# Nanobody substitutions against a Burkholderiaceae nucleoside 2-deoxyribosyltransferase

The nanobody covers a patch of nucleoside 2-deoxyribosyltransferase from Burkholderiaceae made up of a loop near the N-terminus, the exposed face of the helix that follows it, and a neighbouring stretch of loop and helix. Every effect described here comes from comparing computed models of the interface, so neither structures nor outcomes are measured.

Target sequence: MKLYLAGPMTGLSKLNLRAFHEEAARLRAMGYEIANPVEFNVDRNAGWQACMRVDIPELVKCDGVRMLGDWESSPDATLERHIAMKLGMKVEYARQMMV

Starting nanobody: EVQLVESGGGLVQPGGSLRLSCAASGRTSNIDVMAWFRQAPGQEREFVAGIFVDDGKTLYADSVRGRFTNSRDNSKNTLYLQMNSLRAEDTAVYYCAAWAEVYSSSSGTYTIFNYWGQGTLVTVSS

The two are predicted to dock like this:
């Protein structure tokens, strides 16, 4: 079973990178195959459309999507969730942190 | 502006050992995560082992746990992968990778930069 991780990758604070890597490692230790967008070979500063052109093909290859905390604040993650829902993919949510 | 150079790959018999090195150079002070990935012919690149620079927490793929040891020399910005009890299925090109989350004045936000080495071939064959 392969899951795509979706969540905020940019922001006003420096906490996004660790969240992606820690969740990927946790799920991989449980035996999941993970598509982790921070691991894709893409220039994340090349603009929204360029990044999404890399991310969407990888998303649609997966069996489901795992929504990281605070995904609602990310236009990219919100779009990826919508695509997954329309394609009938599994949509799962990480345990929400109290903020 | 970060360069990663892998070394230590080669041909080894099943049950043997190899030690891979990844030397990081350039603007390495911003690196937050370093890791090893591998890619066998006809397969997708897969995670092998990682380390968080700030606290030294290490992560392993289930397939290599107990056989591979990931470590980092803080003084040299060098990542090592000690591979023991090698199997035929460990045959792959091994890549060093690094990530930094850095404030970008052009975007006004913290963004993720990734860096990849060119890889070193490990062949496990009887």
């Amino acid at each position: 079973m392969k899951l795509y991780l979706a969540g905020p990758m940019t922001g006003l604070s420096k906490l996004n990178l660790r969240a992606f890597h820690e969740e990927a490692a946790r799920l991989r230790a449980m035996g999941y195959e993970i598509a982790n967008p921070v691991e894709f070979n893409v220039d994340r500063n090349a603009g929204w459309q360029a990044c999404m052109r890399v991310d969407i093909p990888e998303l649609v290859k997966c069996d489901g999507v795992r929504m990281l905390g605070d995904w609602e604040s990310s236009p990219d993650a919100t779009l990826e969730r919508h695509i997954a829902m329309k394609l009938g993919m599994k949509v799962e949510y990480a345990r929400q942190m109290m903020v | 502006e970060v360069q990663l150079v892998e070394s230590g790959g080669g041909l080894v018999q099943p049950g043997g050992s190899l030690r891979l090195s990844c030397a990081a150079s350039g603007r390495t002070s911003n690196i937050d995560v370093m890791a090893w990935f591998r890619q066998a012919p006809g397969q997708e690149r897969e995670f092998v082992a990682g380390i968080f620079v700030d606290d030294g927490k290490t992560l392993y793929a289930d397939s290599v746990r107990g056989r591979f040891t990931n470590s980092r020399d803080n003084s040299k910005n060098t990542l090592y992968l000690q591979m023991n009890s090698l199997r035929a299925e460990d045959t792959a090109v091994y890549y060093c990778a690094a990530w930094a989350e850095v404030y970008s004045s052009s975007s006004g936000t913290y963004t993720i930069f990734n860096y990849w080495g060119q890889g070193t071939l490990v062949t496990v064959s009887s």

Numbering is sequential along each chain and follows no antibody scheme. At the start, the binder's CDR2 lies against the target helix bearing Arg18, His21 and Glu22. CDR1 sits beside target Lys14 and Leu17, while CDR3 spans the Met9 to Lys14 loop and the stretch from Val38 to Asn45. Each round alters the incumbent, meaning the best design so far, and all substitutions are in the binder.

Round 1. I112M changes a CDR3 isoleucine that packs against target Met9 and Leu17. Predicted affinity is essentially unchanged, and the starting design remains the incumbent. The methionine also reaches target Leu15 and Val38, but binder Glu101 loses backbone hydrogen bonds to target Lys14 and Asn16, and binder Phe47 leaves target Arg28. The gains and losses may simply cancel.

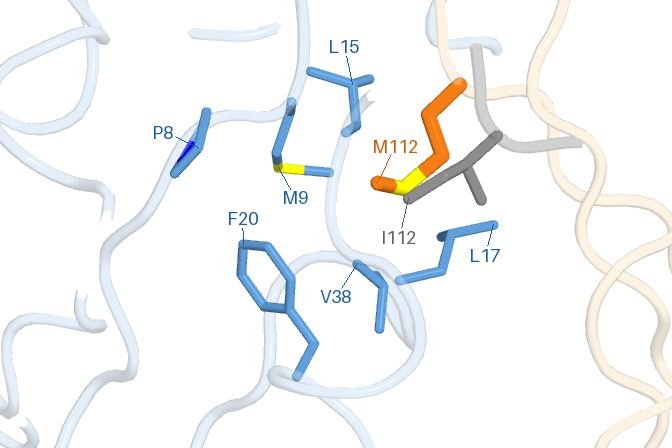
I112M is shown near target Met9, Leu15, Leu17 and Val38, with the old side chain gray, the new one orange and target residues blue. Only one of the repeated predictions is pictured each time, with dashes for its possible hydrogen bonds; the text follows the consensus of the predictions, so the two can differ.

Round 2. S104I replaces a CDR3 serine that has no consistent contact with the target. The substitution is predicted to weaken binding greatly and is dropped. The variant cannot be placed reliably on the target, and no lost contact explains why. A bulky, β-branched residue may disturb the shape of the loop.

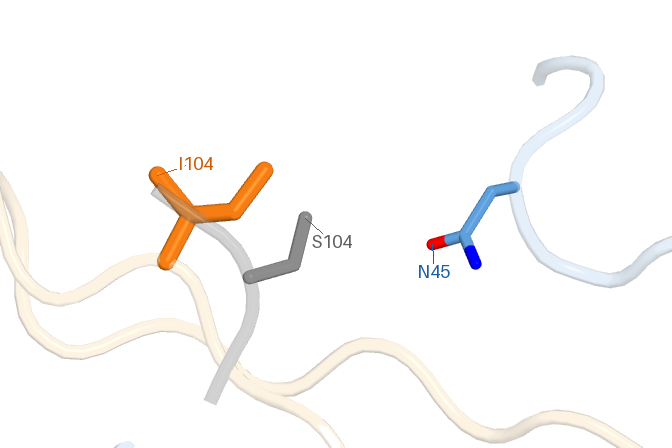
S104I is laid onto the earlier design's pose, near target Asn45.

Round 3. S104D + F113P + N114L alters that same serine, a phenylalanine resting on target Asn45, and an asparagine hydrogen-bonded to the backbone of target Phe40 and Val42. The variant ranks worse and is set aside. Its position on the target is uncertain. Proline removes an aromatic ring and constrains the backbone, which makes it a plausible cause, but the substitutions cannot be separated.

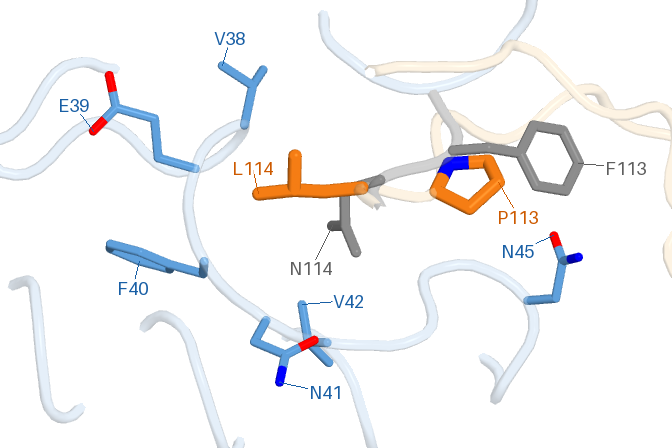
N114L and F113P are shown with target Val38 to Val42 and Asn45.

Round 4. D32Y replaces the CDR1 aspartate that forms a salt bridge with target Lys14. The modelled interaction gets much weaker, so Asp32 stays. No dependable binding orientation emerges. Tyrosine removes the charge that complements the lysine and adds a large ring, and either change could be responsible.

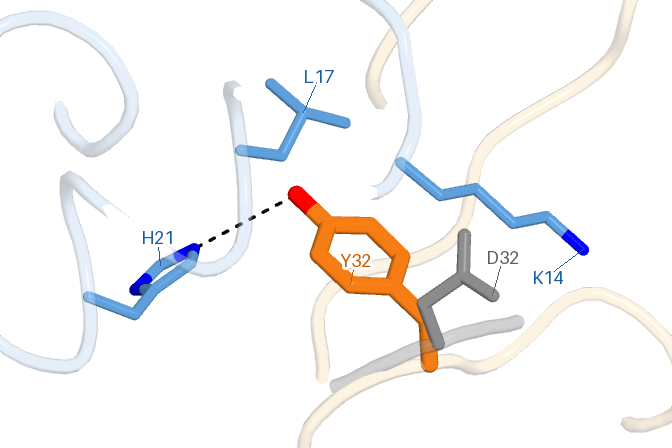
D32Y is shown with target Lys14, Leu17 and His21.

Round 5. S106R changes another CDR3 serine with no regular partner on the target. Predicted affinity increases, and this design becomes the incumbent. The arginine makes no stable contact either. Elsewhere, binder Asn114 gains a hydrogen bond to the backbone of target Val38, and binder Phe47 leaves target Arg28. The benefit may be indirect, through the conformation of CDR3.

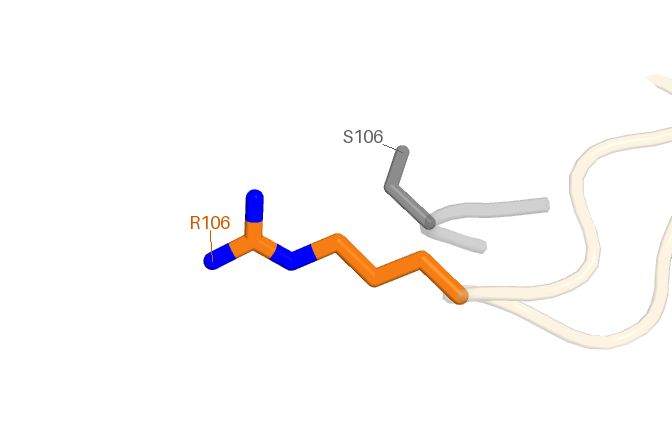
S106R is shown with no target residue close enough to draw.

Round 6. E101N + S107L replaces a glutamate that packs on target Lys14 and Asn16 and hydrogen-bonds to Asn16 and Leu17, along with a serine that has no lasting contact. The pair is predicted to strengthen binding and is carried forward. Asn101 lies against target Lys14 and Leu15 and hydrogen-bonds to the Leu15 backbone, while Leu107 rests on target Asn45. Binder Ser104 and Arg106 now hydrogen-bond to Asn45 too, and binder Asp62 meets target Ala29. Closer engagement around Asn45 is a likely contributor, although neither substitution is tested alone.

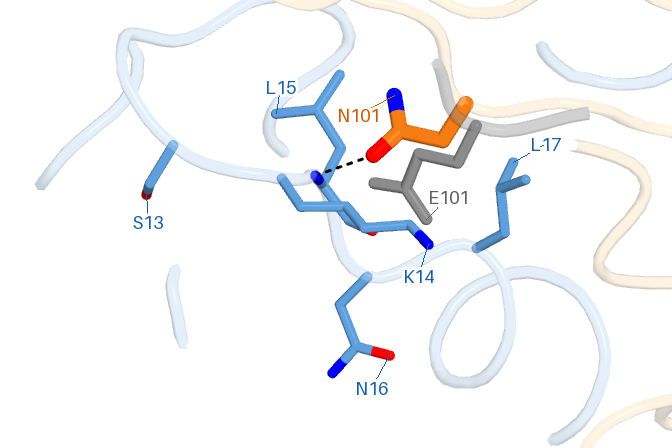
E101N is shown beside target Ser13 to Leu17.

Round 7. D54S removes a CDR2 aspartate that is salt-bridged to target Arg18. Predicted affinity decreases, and the incumbent stands. The serine only grazes Arg18, and binder Asn114 loses its hydrogen bond to target Val38. A short, neutral side chain probably cannot replace the charge pairing, even with binder Asp55 next door.

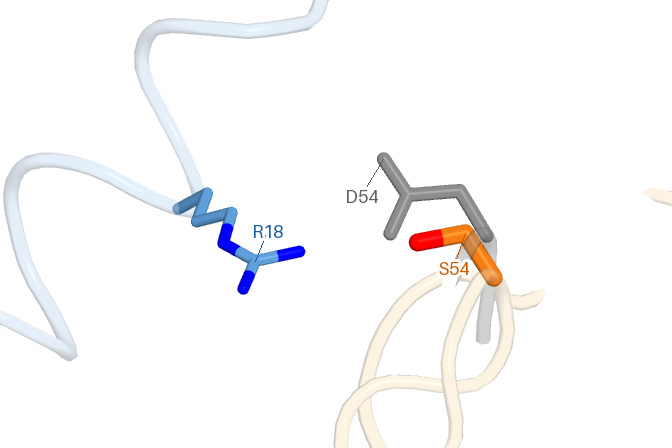
D54S is shown with target Arg18.

Round 8. D32Y + W99F changes the CDR1 aspartate, which in this incumbent lies against target Leu17, and a CDR3 tryptophan. The tryptophan packs on target Leu17, His21, Val38 and Glu39 and hydrogen-bonds to the Val38 backbone. This combination ranks far worse and is discarded. It has no well-defined placement. D32Y was very costly by itself in round 4, so the result says little about Phe99.

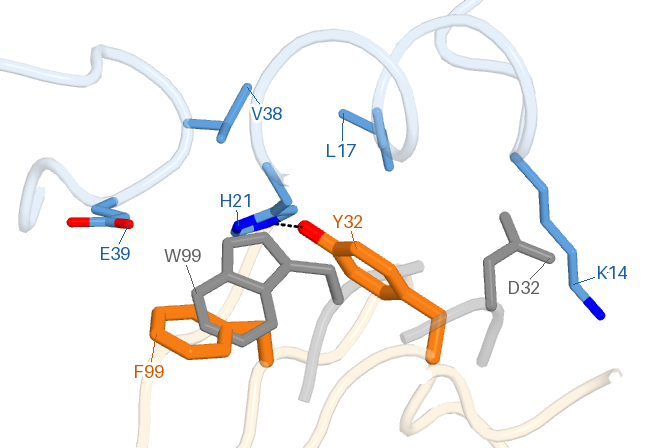
W99F and D32Y are shown with target Lys14, Leu17, His21, Val38 and Glu39.

Round 9. D32I + R106S replaces the aspartate beside target Leu17 and the arginine that now packs on target Asn45 and Ala46 and hydrogen-bonds to the Asn45 backbone. Binding is predicted to weaken sharply, and neither substitution is kept. The model settles on no clear arrangement. The pair removes the acid at position 32 and undoes round 5, so both may contribute.

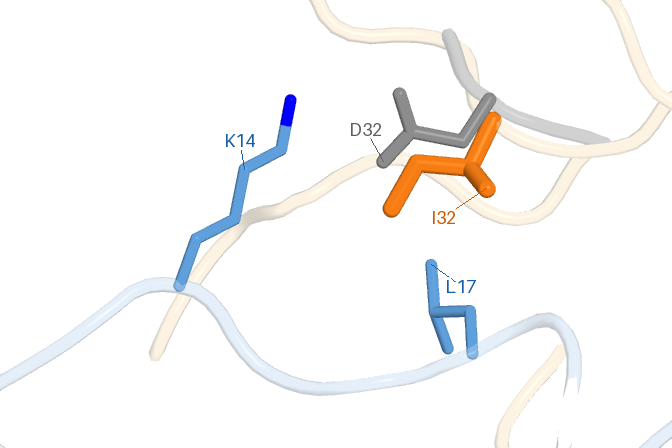
D32I is laid onto the earlier design's pose, with target Lys14 and Leu17.

Round 10. D32R + R106H changes the same residues, which touch target Leu17 and Asn45 respectively. The modelled interaction becomes far weaker, leaving the incumbent in place. Arg32 lies against target Lys14 and Leu17, His106 finds no consistent partner, and binder Leu107 comes off target Asn45. A positive charge next to the lysine and a looser hold on Asn45 are both plausible costs.

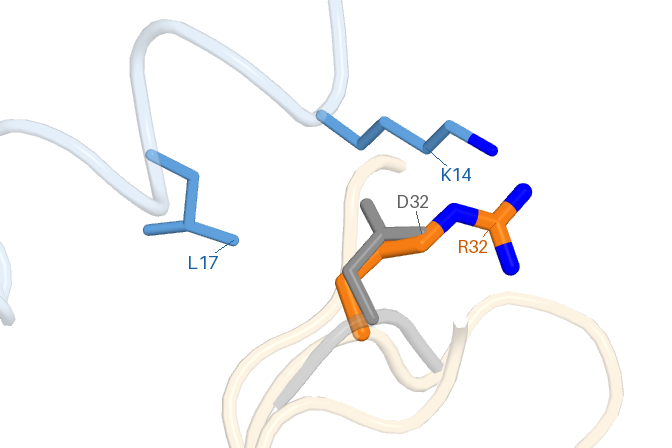
D32R is shown with target Lys14 and Leu17.

Round 11. N101Q + T109Y + N114L alters three CDR3 residues. Asn101 contacts target Lys14 and Leu15, Thr109 rests on target Gly11, and Asn114 hydrogen-bonds to the backbone of target Val38 and Phe40. The variant ranks better and takes over as the incumbent. Gln101 keeps the hydrogen bond to the Leu15 backbone and extends to Leu17. Tyr109 covers Thr10 and Gly11 and hydrogen-bonds to the backbone of target Trp48, while Leu114 trades its predecessor's hydrogen bonds for packing on target Glu39. Binder Leu107 also reaches target Gly47, although binder Ser104 loses its bond to Asn45. Broader coverage may explain the gain, which belongs to the set as a whole.

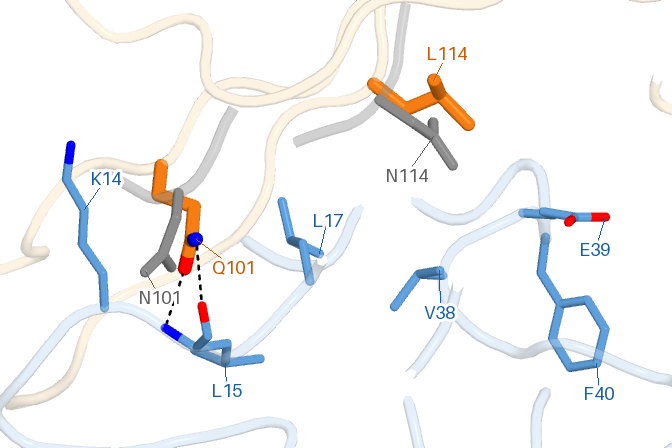
N101Q and N114L are shown with target Lys14, Leu15, Leu17 and Val38 to Phe40.

Round 12. T111N + I112W replaces a threonine that hydrogen-bonds to the backbone of target Arg44 and touches Asn45, and an isoleucine seated on target Leu15 and Leu17. Predicted affinity decreases steeply, and the pair is rejected. Asn111 keeps the Arg44 bond and adds one to Asn45, while Trp112 contacts Leu17, Val38, Arg44 and Asn45. However, binder Gln101 loses its hold on Leu15 and Leu17. The large indole may push that part of CDR3 away, a reminder that new contacts can come at a neighbour's expense.

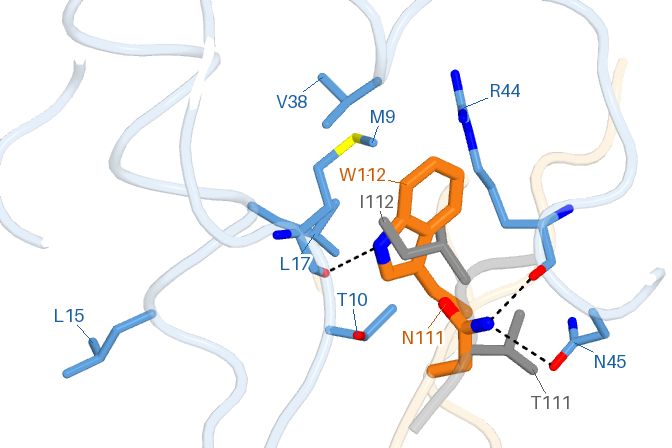
I112W and T111N are shown with target Thr10, Leu15, Leu17, Val38, Arg44 and Asn45.

Round 13. F52V + R106S + L107I changes the CDR2 phenylalanine lying across target Arg18, His21 and Glu22, the arginine bonded to target Asn45, and the leucine on target Asn45 and Gly47. The design ranks much worse and goes no further. Its placement is unreliable. Valine offers less surface to the helix than an aromatic ring, but simultaneous changes at the Asn45 site leave the cause open.

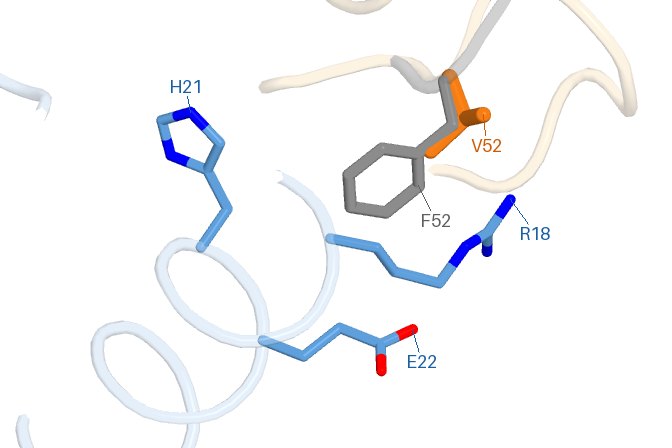
F52V is laid onto the earlier design's pose, with target Arg18, His21 and Glu22.

Round 14. D32V + D55N + L59V replaces the aspartates salt-bridged to target Lys14 and Arg18, respectively, and a CDR2 leucine on target His21 and Glu22. Together they are predicted to weaken binding severely, so the incumbent holds. No convincing complex is modelled. Removing acids opposite these basic residues is a likely cost, and the shorter valine may add to it.

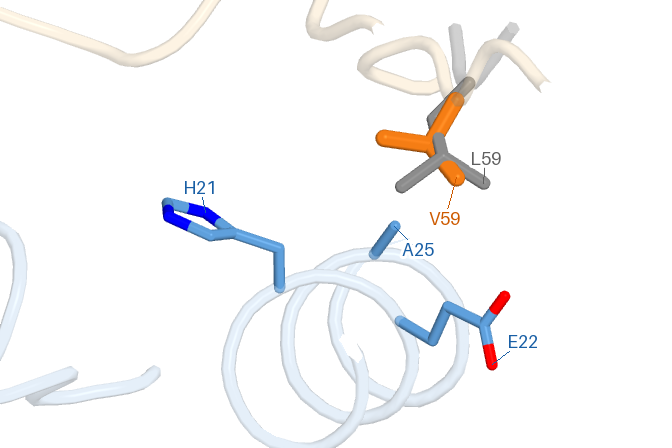
L59V is shown with target His21, Glu22 and Ala25.

Round 15. W99F, on its own, replaces the tryptophan that packs on target Leu17, His21 and Glu39 and hydrogen-bonds to the Val38 backbone. The modelled interaction gets weaker, and Trp99 is retained. Phenylalanine keeps only the His21 contact. Binder Ile112 gains target Val38 and binder Trp116 bonds to target Asn41, apparently without making up the loss. The site seems to suit both the breadth of the indole and its NH donor.

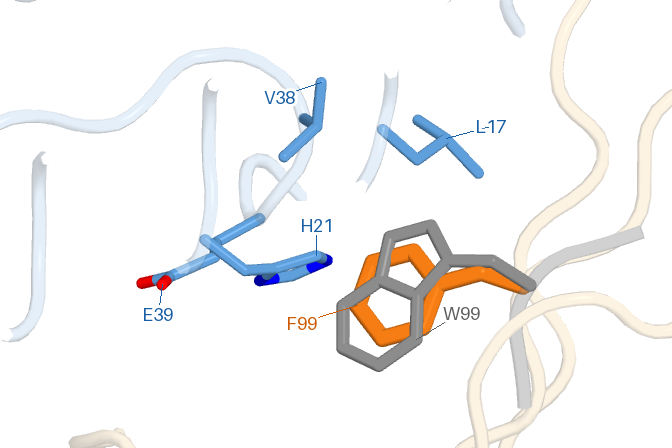
W99F is shown with target Leu17, His21, Val38 and Glu39.

Round 16. K57N + L59H + W99Y changes a CDR2 lysine that pairs with target Glu22 while sitting near the like charge of Arg18, the leucine on His21 and Glu22, and the same tryptophan. A large decrease in predicted affinity rules the variant out. Its orientation is poorly determined. Any relief from repulsion by Arg18 may be outweighed by losing the salt bridge, the leucine and the indole, though their shares are unknown.

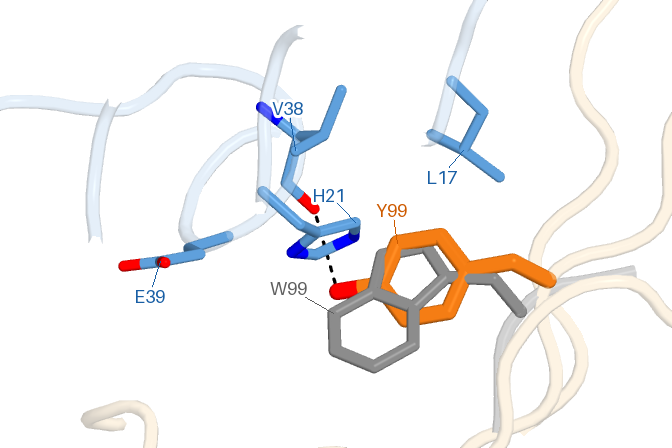
W99Y is shown with target Leu17, His21, Val38 and Glu39.

Round 17. S104M + L114E replaces a serine that just brushes target Asn45 and the leucine on target Glu39. The result ranks far worse and is not adopted. Met104 also only skims Asn45, and Glu114 contacts target Asn41 in place of Glu39. Binder Arg106 and Leu107 both lose the target, while binder Ile112 regains target Met9. Repulsion from Glu39 could shift CDR3, as could extra bulk at position 104, which would agree with round 2.

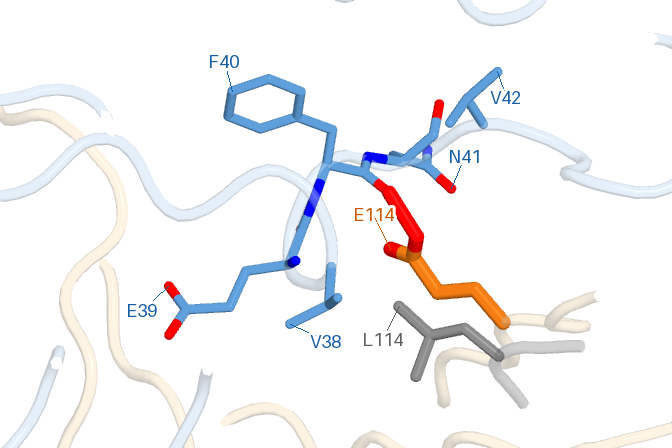
L114E is shown with target Val38 to Val42.

The best design is the incumbent from round 11. It differs from the start by E101Q + S106R + S107L + T109Y + N114L, all in CDR3. It ranks far better than the starting nanobody, and its interface is predicted with confidence.

Final nanobody: EVQLVESGGGLVQPGGSLRLSCAASGRTSNIDVMAWFRQAPGQEREFVAGIFVDDGKTLYADSVRGRFTNSRDNSKNTLYLQMNSLRAEDTAVYYCAAWAQVYSSRLGYYTIFLYWGQGTLVTVSS

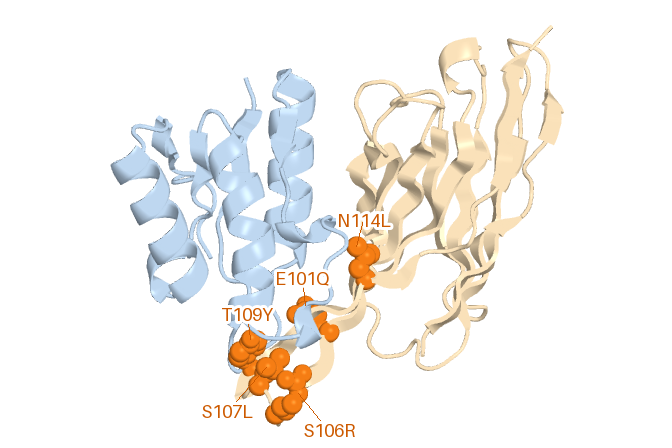
The whole final complex is shown with the target pale blue, the binder pale orange and the side chains that differ from the start as orange spheres.

Against this target, the predictions favor complementary charges around a core of aromatic and aliphatic packing. Binder Asp32 faces target Lys14, Asp54 and Asp55 face Arg18, and Lys57 faces Glu22. Single substitutions support keeping Asp32 and Asp54, while the others are changed only in combinations. Binder Trp99 links target Leu17 and His21 to Val38 and Glu39, and does so better than phenylalanine. Binder Val33, Phe52 and Leu59 cover the helix around His21.

Elsewhere in CDR3, the models favor an amide at 101 that bonds to the target Leu15 backbone, and isoleucine or methionine at 112 against Leu15 and Leu17. Binder Arg106, Leu107 and Thr111 hold the region around target Asn45, Tyr109 and Tyr110 cover the Gly11 loop, and Leu114 meets Glu39. Of these residues, only Arg106 is shown to help on its own.

The predictions argue against removing the acids at 32 and 54, shrinking the ring at 99, or adding bulk at 104. On weaker evidence from combined substitutions, they also disfavor tryptophan at 112, proline at 113 and an acid at 114.